Client: The target is class IV adenylate cyclase, from bacteria, and the binder is a nanobody.
Target sequence: MSQNIEIKAYYPDLNAGQQKAKSLQSRLLGKDHQVDTYFNVPEGRLKLRESSLSGSMLIPYLRGDQTAAKDSNYILLPVSDVKTTKKLLEKMLGTRLVVEKERTIFLWQNVRIHLDRVKQLGNFLEFEAVVDEQHPAQVCREQVAFLLKHFEISETNLIAESYADLLEKQSGQTQ
Starting nanobody, numbered, like the target, straight along the chain shown rather than by an antibody scheme: EVQLVESGGGVVQPGGSLRLSCVASRIPFRLVVLAWYRQTPGNQRDWLATIWPDGDTKYADSVKGRFTVSRDNAKNTVYLQMNSLRPEDTALYYCRDLITLYWGQGTLVTVSS
Structures and binding changes here are all a computational model's predictions; none of them was observed.
The first mutant puts serine in place of Thr100 and asparagine in place of Tyr102, both in CDR3. Thr100 only grazes the target's Arg141, and Tyr102 has no steady contact. In what direction, if any, would these mutations move binding to the target?

Consultant: Upward, by prediction, so this mutant becomes the working design. The contacts hardly explain it. Ser100 makes only slight contact with the target's Lys70 and Arg141, and Asn102 still touches nothing steadily. The two mutations arrive together, so neither can be credited alone.

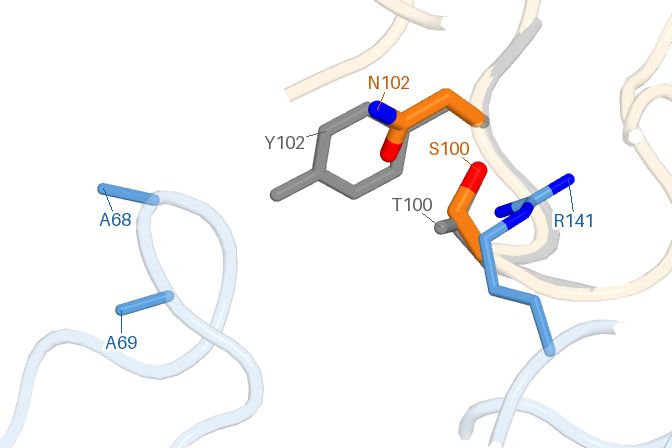
Close-up of serine in place of Thr100 and asparagine in place of Tyr102, with the old side chains gray, the new ones orange and the target's Ala68, Ala69 and Arg141 blue. Dashes in these pictures mark polar contacts in a single prediction; the description keeps to bonds found in a majority of the models.

Client: From there, the next mutant has isoleucine in place of Pro28 in CDR1, phenylalanine in place of Trp52 in CDR2, and threonine in place of Ser100. Pro28 lightly touches the target's Gln138, Trp52 its Ala145, Lys149 and Glu155, and Ser100 its Lys70 and Arg141. Would this help or hurt the interaction with the target?

Consultant: Hurt, and badly, by prediction; the working design stays as it was. The model can't place this mutant reliably, so there are no new contacts to read. Phenylalanine is smaller than tryptophan and lacks its polar ring nitrogen, which may matter at position 52, but three mutations share the result.

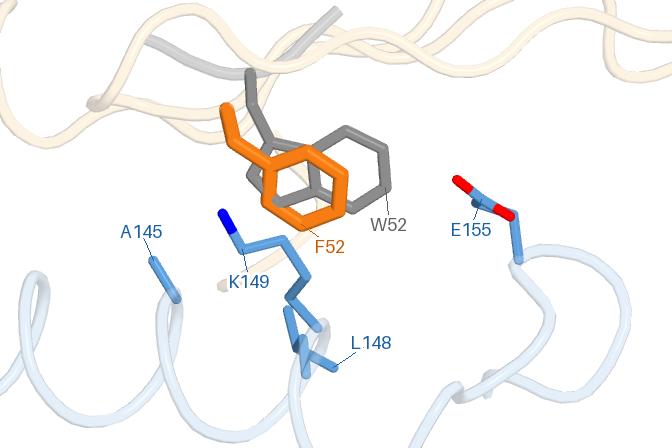
Close-up of phenylalanine in place of Trp52, with the target's Ala145, Leu148, Lys149 and Glu155.

Client: Now aspartate in place of Phe29 in CDR1 and tryptophan in place of Asp54 in CDR2. Phe29 has no steady contact, while Asp54 forms a salt bridge with the target's Lys149. Does this pair undermine what the working design already does well against the target?

Consultant: No, it is predicted to build on it, and the mutant is the new working design. Asp29 now packs against the target's Gln138, and Trp54 against its Ala145 and Phe146. Nearby, Val32 gains contact with Arg141, and the side chain of Trp52 hydrogen-bonds to the backbone of Ala145. In exchange, Ile27 and Leu31 lose contacts with Arg141 and Gln138. A likely reason is that a large aromatic side chain suits the nonpolar Ala145 and Phe146 better than a charged one does, though Asp29 may contribute too.

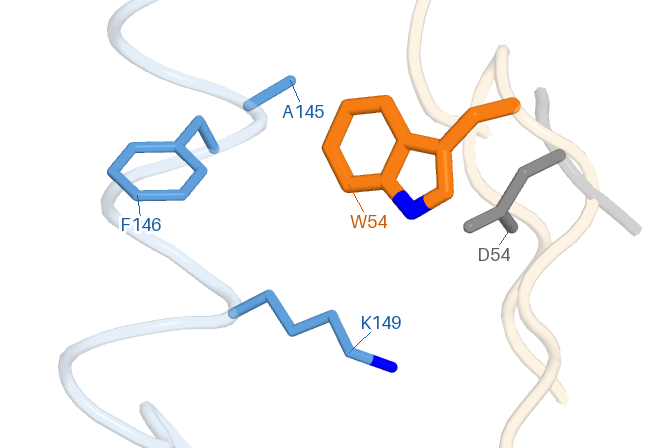
Close-up of tryptophan in place of Asp54, with the target's Ala145, Phe146 and Lys149.

Client: Next, threonine in place of Arg30 in CDR1 and leucine in place of Ile99 in CDR3. Arg30 has a salt bridge with the target's Glu142, and Ile99 sits against its Arg141, Val144 and Ala145. What's the likely effect?

Consultant: Likely a loss in binding, according to the model, so the mutant is dropped. Thr30 makes only slight contact with the target's Gln138, Leu99 no longer reaches Ala145, and nearby Leu101 loses the target's Ile7. Threonine has no charge to pair with Glu142, which probably costs something, but the share due to Leu99 is unknown.

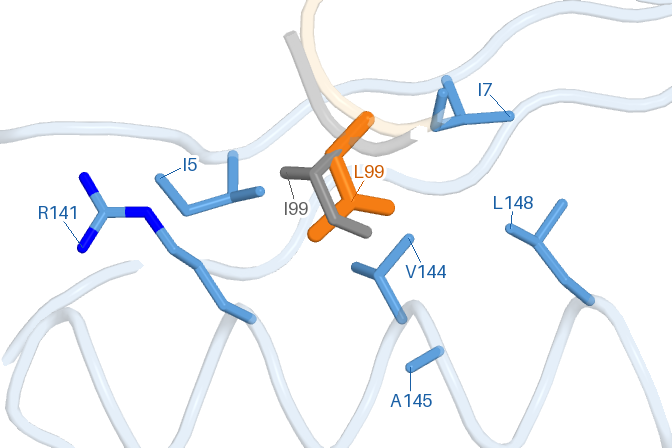
Close-up of leucine in place of Ile99, with the target's Ile5, Ile7, Arg141, Val144, Ala145 and Leu148.

Client: Back on the working design, take lysine in place of Arg96 and threonine in place of Ile99, both in CDR3. Arg96 grazes the target's Glu155 and Leu158; Ile99 has the contacts I just described. In what direction, if any, would that move binding?

Consultant: Steeply downward, by prediction, and the working design is kept. No dependable placement comes out, so the new contacts are unknown. Threonine is more polar than isoleucine, a plausible drawback beside Val144 and Ala145. Lysine keeps the positive charge at 96, but its effect can't be separated out.

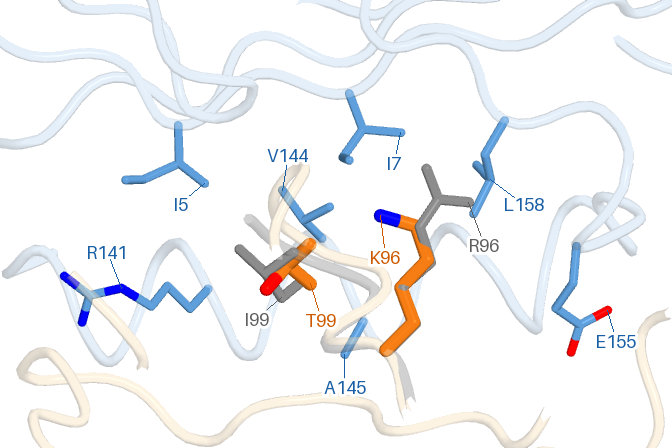
Close-up of threonine in place of Ile99 and lysine in place of Arg96, laid onto the earlier design's pose, with the target's Ile5, Ile7, Arg141, Val144, Ala145, Glu155 and Leu158.

Client: Suppose tyrosine takes the place of Arg30, with its salt bridge to the target's Glu142, and threonine the place of Leu101 in CDR3, which packs on the target's Ile7, Leu158 and Ala160. Would that help or hurt?

Consultant: Hurt, with a large predicted loss, so nothing carries forward. The nanobody shifts on the target. Tyr30 packs on the target's Arg141 instead, and Thr101 has no steady contact. Asp29 lets go of Gln138, and Trp54 of Phe146. The likely reason is that a smaller, more polar residue at 101 gives up a nonpolar contact while the charge pairing at 30 also goes.

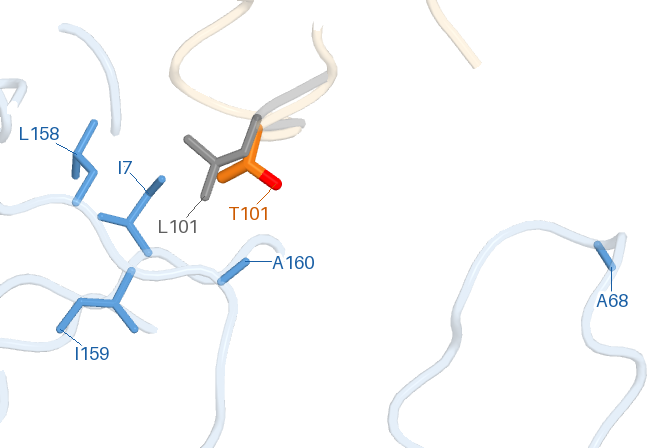
Close-up of threonine in place of Leu101, with the target's Ile7, Ala68, Leu158, Ile159 and Ala160.

Client: Then tyrosine in place of Trp54, which rests on the target's Ala145 and Phe146, together with methionine in place of Ile99, which meets its Arg141, Val144 and Ala145. Does this undermine what the working design does well?

Consultant: Yes, the model expects it to undermine it severely, and the working design stands. The predicted placement is too uncertain to read contacts from. Tyrosine is still aromatic but smaller and more polar than tryptophan, so it may fill the space by Ala145 and Phe146 less well. Methionine could equally be at fault.

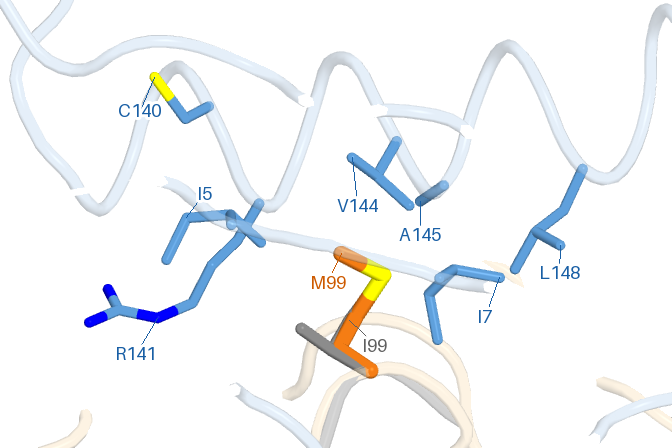
Close-up of methionine in place of Ile99, laid onto the earlier design's pose, with the target's Ile5, Ile7, Cys140, Arg141, Val144, Ala145 and Leu148.

Client: What's the likely effect of leucine in place of Ile99 with glycine in place of Leu101? Those two residues cover the target's Arg141, Val144 and Ala145, and its Ile7, Leu158 and Ala160, respectively.

Consultant: Likely a heavy loss in binding, as modelled; the mutant is set aside. It has no trustworthy pose. Glycine has no side chain to cover the nonpolar residues Leu101 was touching, which is a reasonable explanation, though Leu99 comes with it.

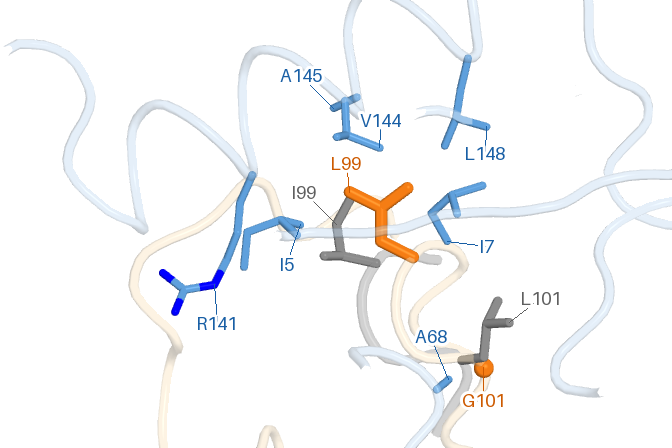
Close-up of leucine in place of Ile99 and glycine in place of Leu101, laid onto the earlier design's pose, with the target's Ile5, Ile7, Ala68, Arg141, Val144, Ala145 and Leu148.

Client: In CDR1, consider alanine in place of Val32 and aspartate in place of Val33. Val32 packs on the target's Arg141 and Glu142, Val33 on its Ala145. In what direction, if any, would binding move?

Consultant: Far downward, by prediction, leaving the working design unchanged. Once more the model gives no firm placement. Aspartate would put a negative charge where a nonpolar side chain met Ala145, probably a poor exchange. Alanine also trims the contact surface at 32, so the blame may be shared.

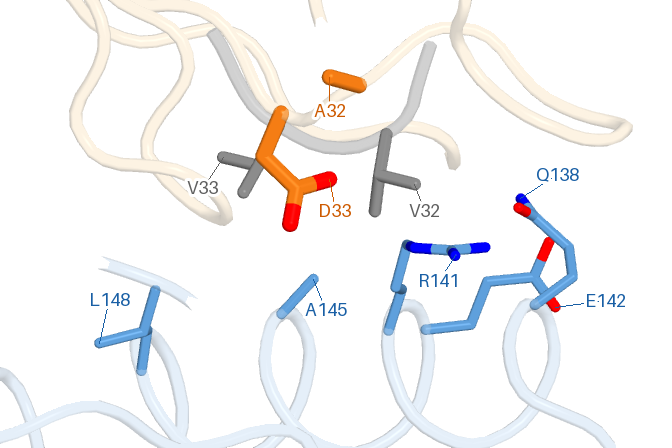
Close-up of aspartate in place of Val33 and alanine in place of Val32, laid onto the earlier design's pose, with the target's Gln138, Arg141, Glu142, Ala145 and Leu148.

Client: Would methionine in place of Lys58 in CDR2, plus threonine in place of Ser100, help or hurt? Lys58 forms a salt bridge with the target's Glu155, and Ser100 now lightly touches its Ala68.

Consultant: Hurt, by a wide predicted margin, so the working design remains. Where the mutant would sit is unresolved. Methionine carries no charge to answer Glu155, which is the likelier problem, but this pairing doesn't prove it.

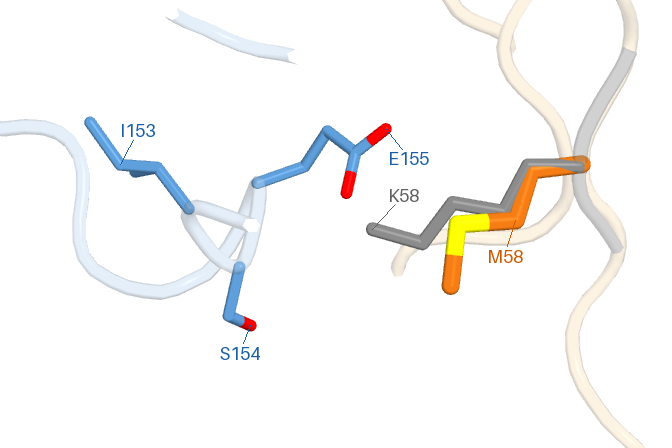
Close-up of methionine in place of Lys58, laid onto the earlier design's pose, with the target's Ile153, Ser154 and Glu155.

Client: Three mutations now: serine in place of Arg30, arginine in place of Thr50 in CDR2, and phenylalanine in place of Leu101. Arg30 pairs with the target's Glu142, Thr50 hydrogen-bonds to its Glu155, and Leu101 packs on its Ile7, Leu158 and Ala160. Does this undermine the working design's strengths?

Consultant: Yes, it is predicted to undermine them badly, and the mutant goes no further. It can't be positioned with any confidence. Serine loses the positive charge facing Glu142, a probable cost. Arg50 and Phe101 are both bulkier than what they replace, and their separate effects are unknown.

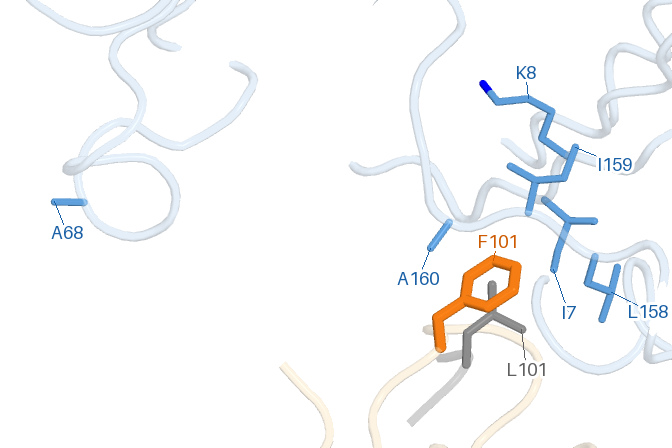
Close-up of phenylalanine in place of Leu101, with the target's Ile7, Lys8, Ala68, Leu158, Ile159 and Ala160.

Client: What's the likely effect of alanine in place of Ile27 in CDR1, tyrosine in place of Pro53 in CDR2 and threonine in place of Ser100? Ile27 and Pro53 have no steady contact, and Ser100 only grazes the target's Ala68.

Consultant: Likely a gain in binding, the model says, and this mutant becomes the working design. Tyr53 now packs on the target's Glu142, and Val32 adds contact with Ala145. Ala27 and Thr100 touch nothing steadily. The new tyrosine contact is the most visible candidate for the gain, but the three mutations aren't separated.

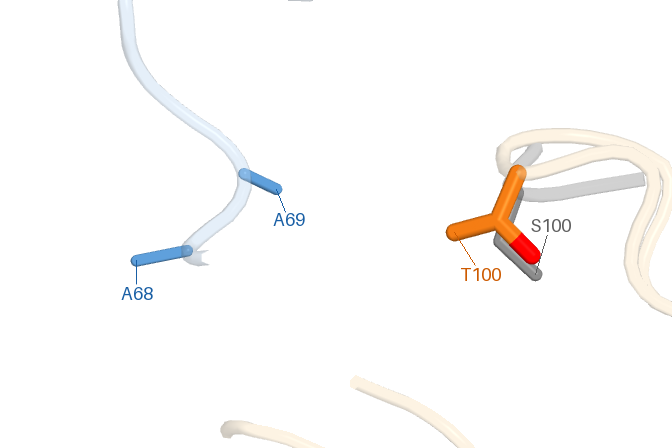
Close-up of threonine in place of Ser100, with the target's Ala68 and Ala69.

Client: Starting from that, phenylalanine goes in place of Tyr53, which packs on the target's Glu142, and threonine in place of Arg96, which lightly touches its Glu155 and Leu158. In what direction, if any, would binding move?

Consultant: Sharply downward, by prediction; the working design holds. There is no reliable pose to compare. Phenylalanine keeps the ring but loses tyrosine's polar hydroxyl, and Thr96 loses arginine's charge. Either might matter, and the earlier contacts alone don't explain so large a drop.

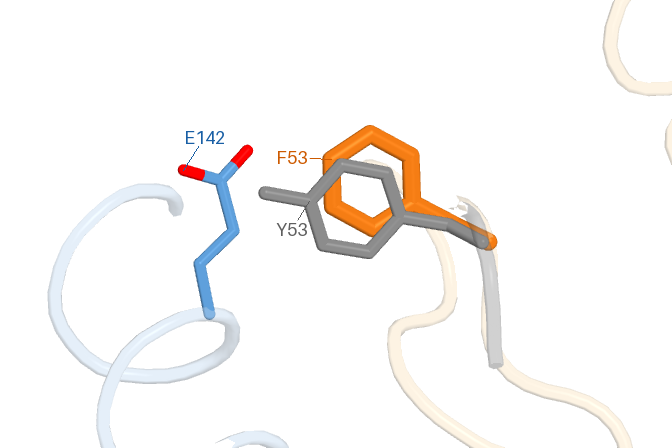
Close-up of phenylalanine in place of Tyr53, laid onto the earlier design's pose, with the target's Glu142.

Client: Would glutamate in place of Asp29 and proline in place of Val32 help or hurt? Asp29 packs on the target's Gln138 and has a salt bridge with its Arg141; Val32 packs on Arg141, Glu142 and Ala145.

Consultant: Neither, really: predicted binding is about the same, and the working design is retained. Glu29 still packs on Gln138, though its salt bridge with Arg141 is no longer seen. Pro32 keeps all three of valine's contacts, while Trp54 loses Ala145. Both replacements preserve the general character of the side chain, negative at 29 and nonpolar at 32, which may be why little changes.

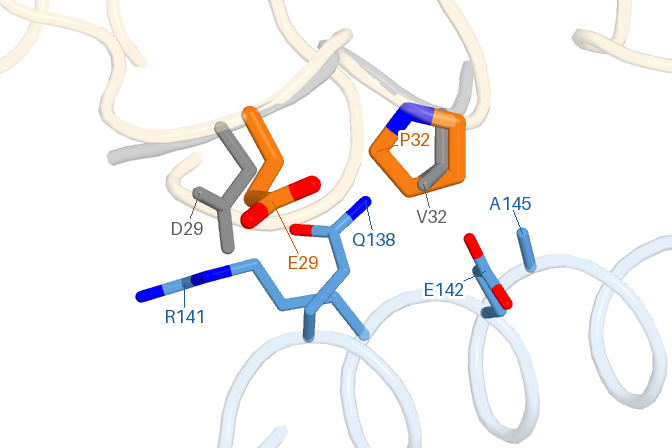
Close-up of proline in place of Val32 and glutamate in place of Asp29, with the target's Gln138, Arg141, Glu142 and Ala145.

Client: Now leucine in place of Pro28, which packs on the target's Arg141, and glycine in place of Arg96, which grazes its Glu155 and Leu158. Does this undermine what the working design does well?

Consultant: Yes, the prediction is that it undermines it greatly, so the working design stays. Neither Leu28 nor Gly96 has a steady contact. Thr50 gains packing on Glu155, but Tyr37 loses its side-chain hydrogen bond to the backbone of Glu155, and Leu101 loses Ile7. Glycine removes both the bulk and the charge of Arg96, a possible cause, though Leu28 may share it.

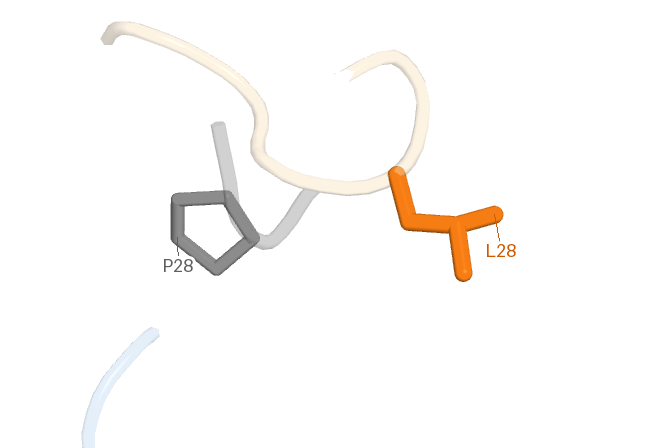
Close-up of leucine in place of Pro28, with the old binder laid onto the new pose and no target residue close enough to be drawn.

Client: What's the likely effect of valine in place of Trp52 and tyrosine in place of Leu101? Trp52 packs on the target's Ala145 and Lys149 and its side chain hydrogen-bonds to the backbone of Ala145. Leu101 packs on the target's Ile7, Leu158, Ile159 and Ala160.

Consultant: Likely a severe loss in binding, by the model's estimate, and the mutant is not adopted. Its pose is too doubtful to interpret. Valine can't make tryptophan's side-chain hydrogen bond and is much smaller, a likely cost; Tyr101 may add to it.

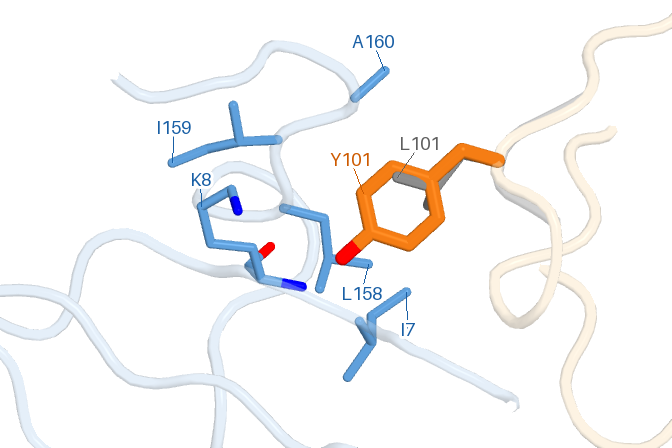
Close-up of tyrosine in place of Leu101, laid onto the earlier design's pose, with the target's Ile7, Lys8, Leu158, Ile159 and Ala160.

Client: Which design stands as the best, and how does it differ from the start?

Consultant: It is the mutant that brought in Ala27, Tyr53 and Thr100. Compared with the start it has Ala27, Asp29, Tyr53, Trp54 and Asn102; position 100 is threonine again. It is predicted to bind far better than the starting nanobody.
Best design: EVQLVESGGGVVQPGGSLRLSCVASRAPDRLVVLAWYRQTPGNQRDWLATIWYWGDTKYADSVKGRFTVSRDNAKNTVYLQMNSLRPEDTALYYCRDLITLNWGQGTLVTVSS

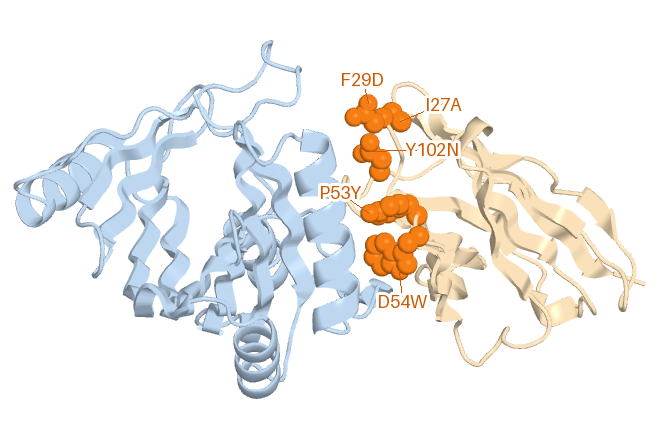
The whole final complex, with the target pale blue, the binder pale orange and the side chains that differ from the start shown as orange spheres.

Client: What does this target want from a binder?

Consultant: The predictions favor matching charge with charge and nonpolar with nonpolar. In the binder, Arg30 faces the target's Glu142, Lys58 its Glu155, and Asp56 its Lys149. Every uncharged replacement tried at 30 or 58 came out worse, always alongside other mutations. An acidic residue at 29 suits Gln138 and Arg141, and glutamate there seems to serve about as well as aspartate.

For the nonpolar contacts, the predictions favor Trp54 against Ala145 and Phe146, Ile99 against Val144 and Ala145, and Leu101 against Ile7, Leu158, Ile159 and Ala160. Polar, smaller or larger replacements at 101 all fell in mutants that did far worse, and even leucine or methionine at 99 came with losses. Trp52 and Tyr53 also look worth keeping, as does a nonpolar residue at 32 and 33.

Some advice is less certain. Changes at Pro28 and Arg96 always accompanied large predicted losses, yet never alone, so leaving them be is the cautious choice. Threonine at 100 appeared in both failing and improved mutants, so it doesn't decide the outcome by itself. Above all, the predictions warn against removing a charge that has a partner, or putting one against Ala145.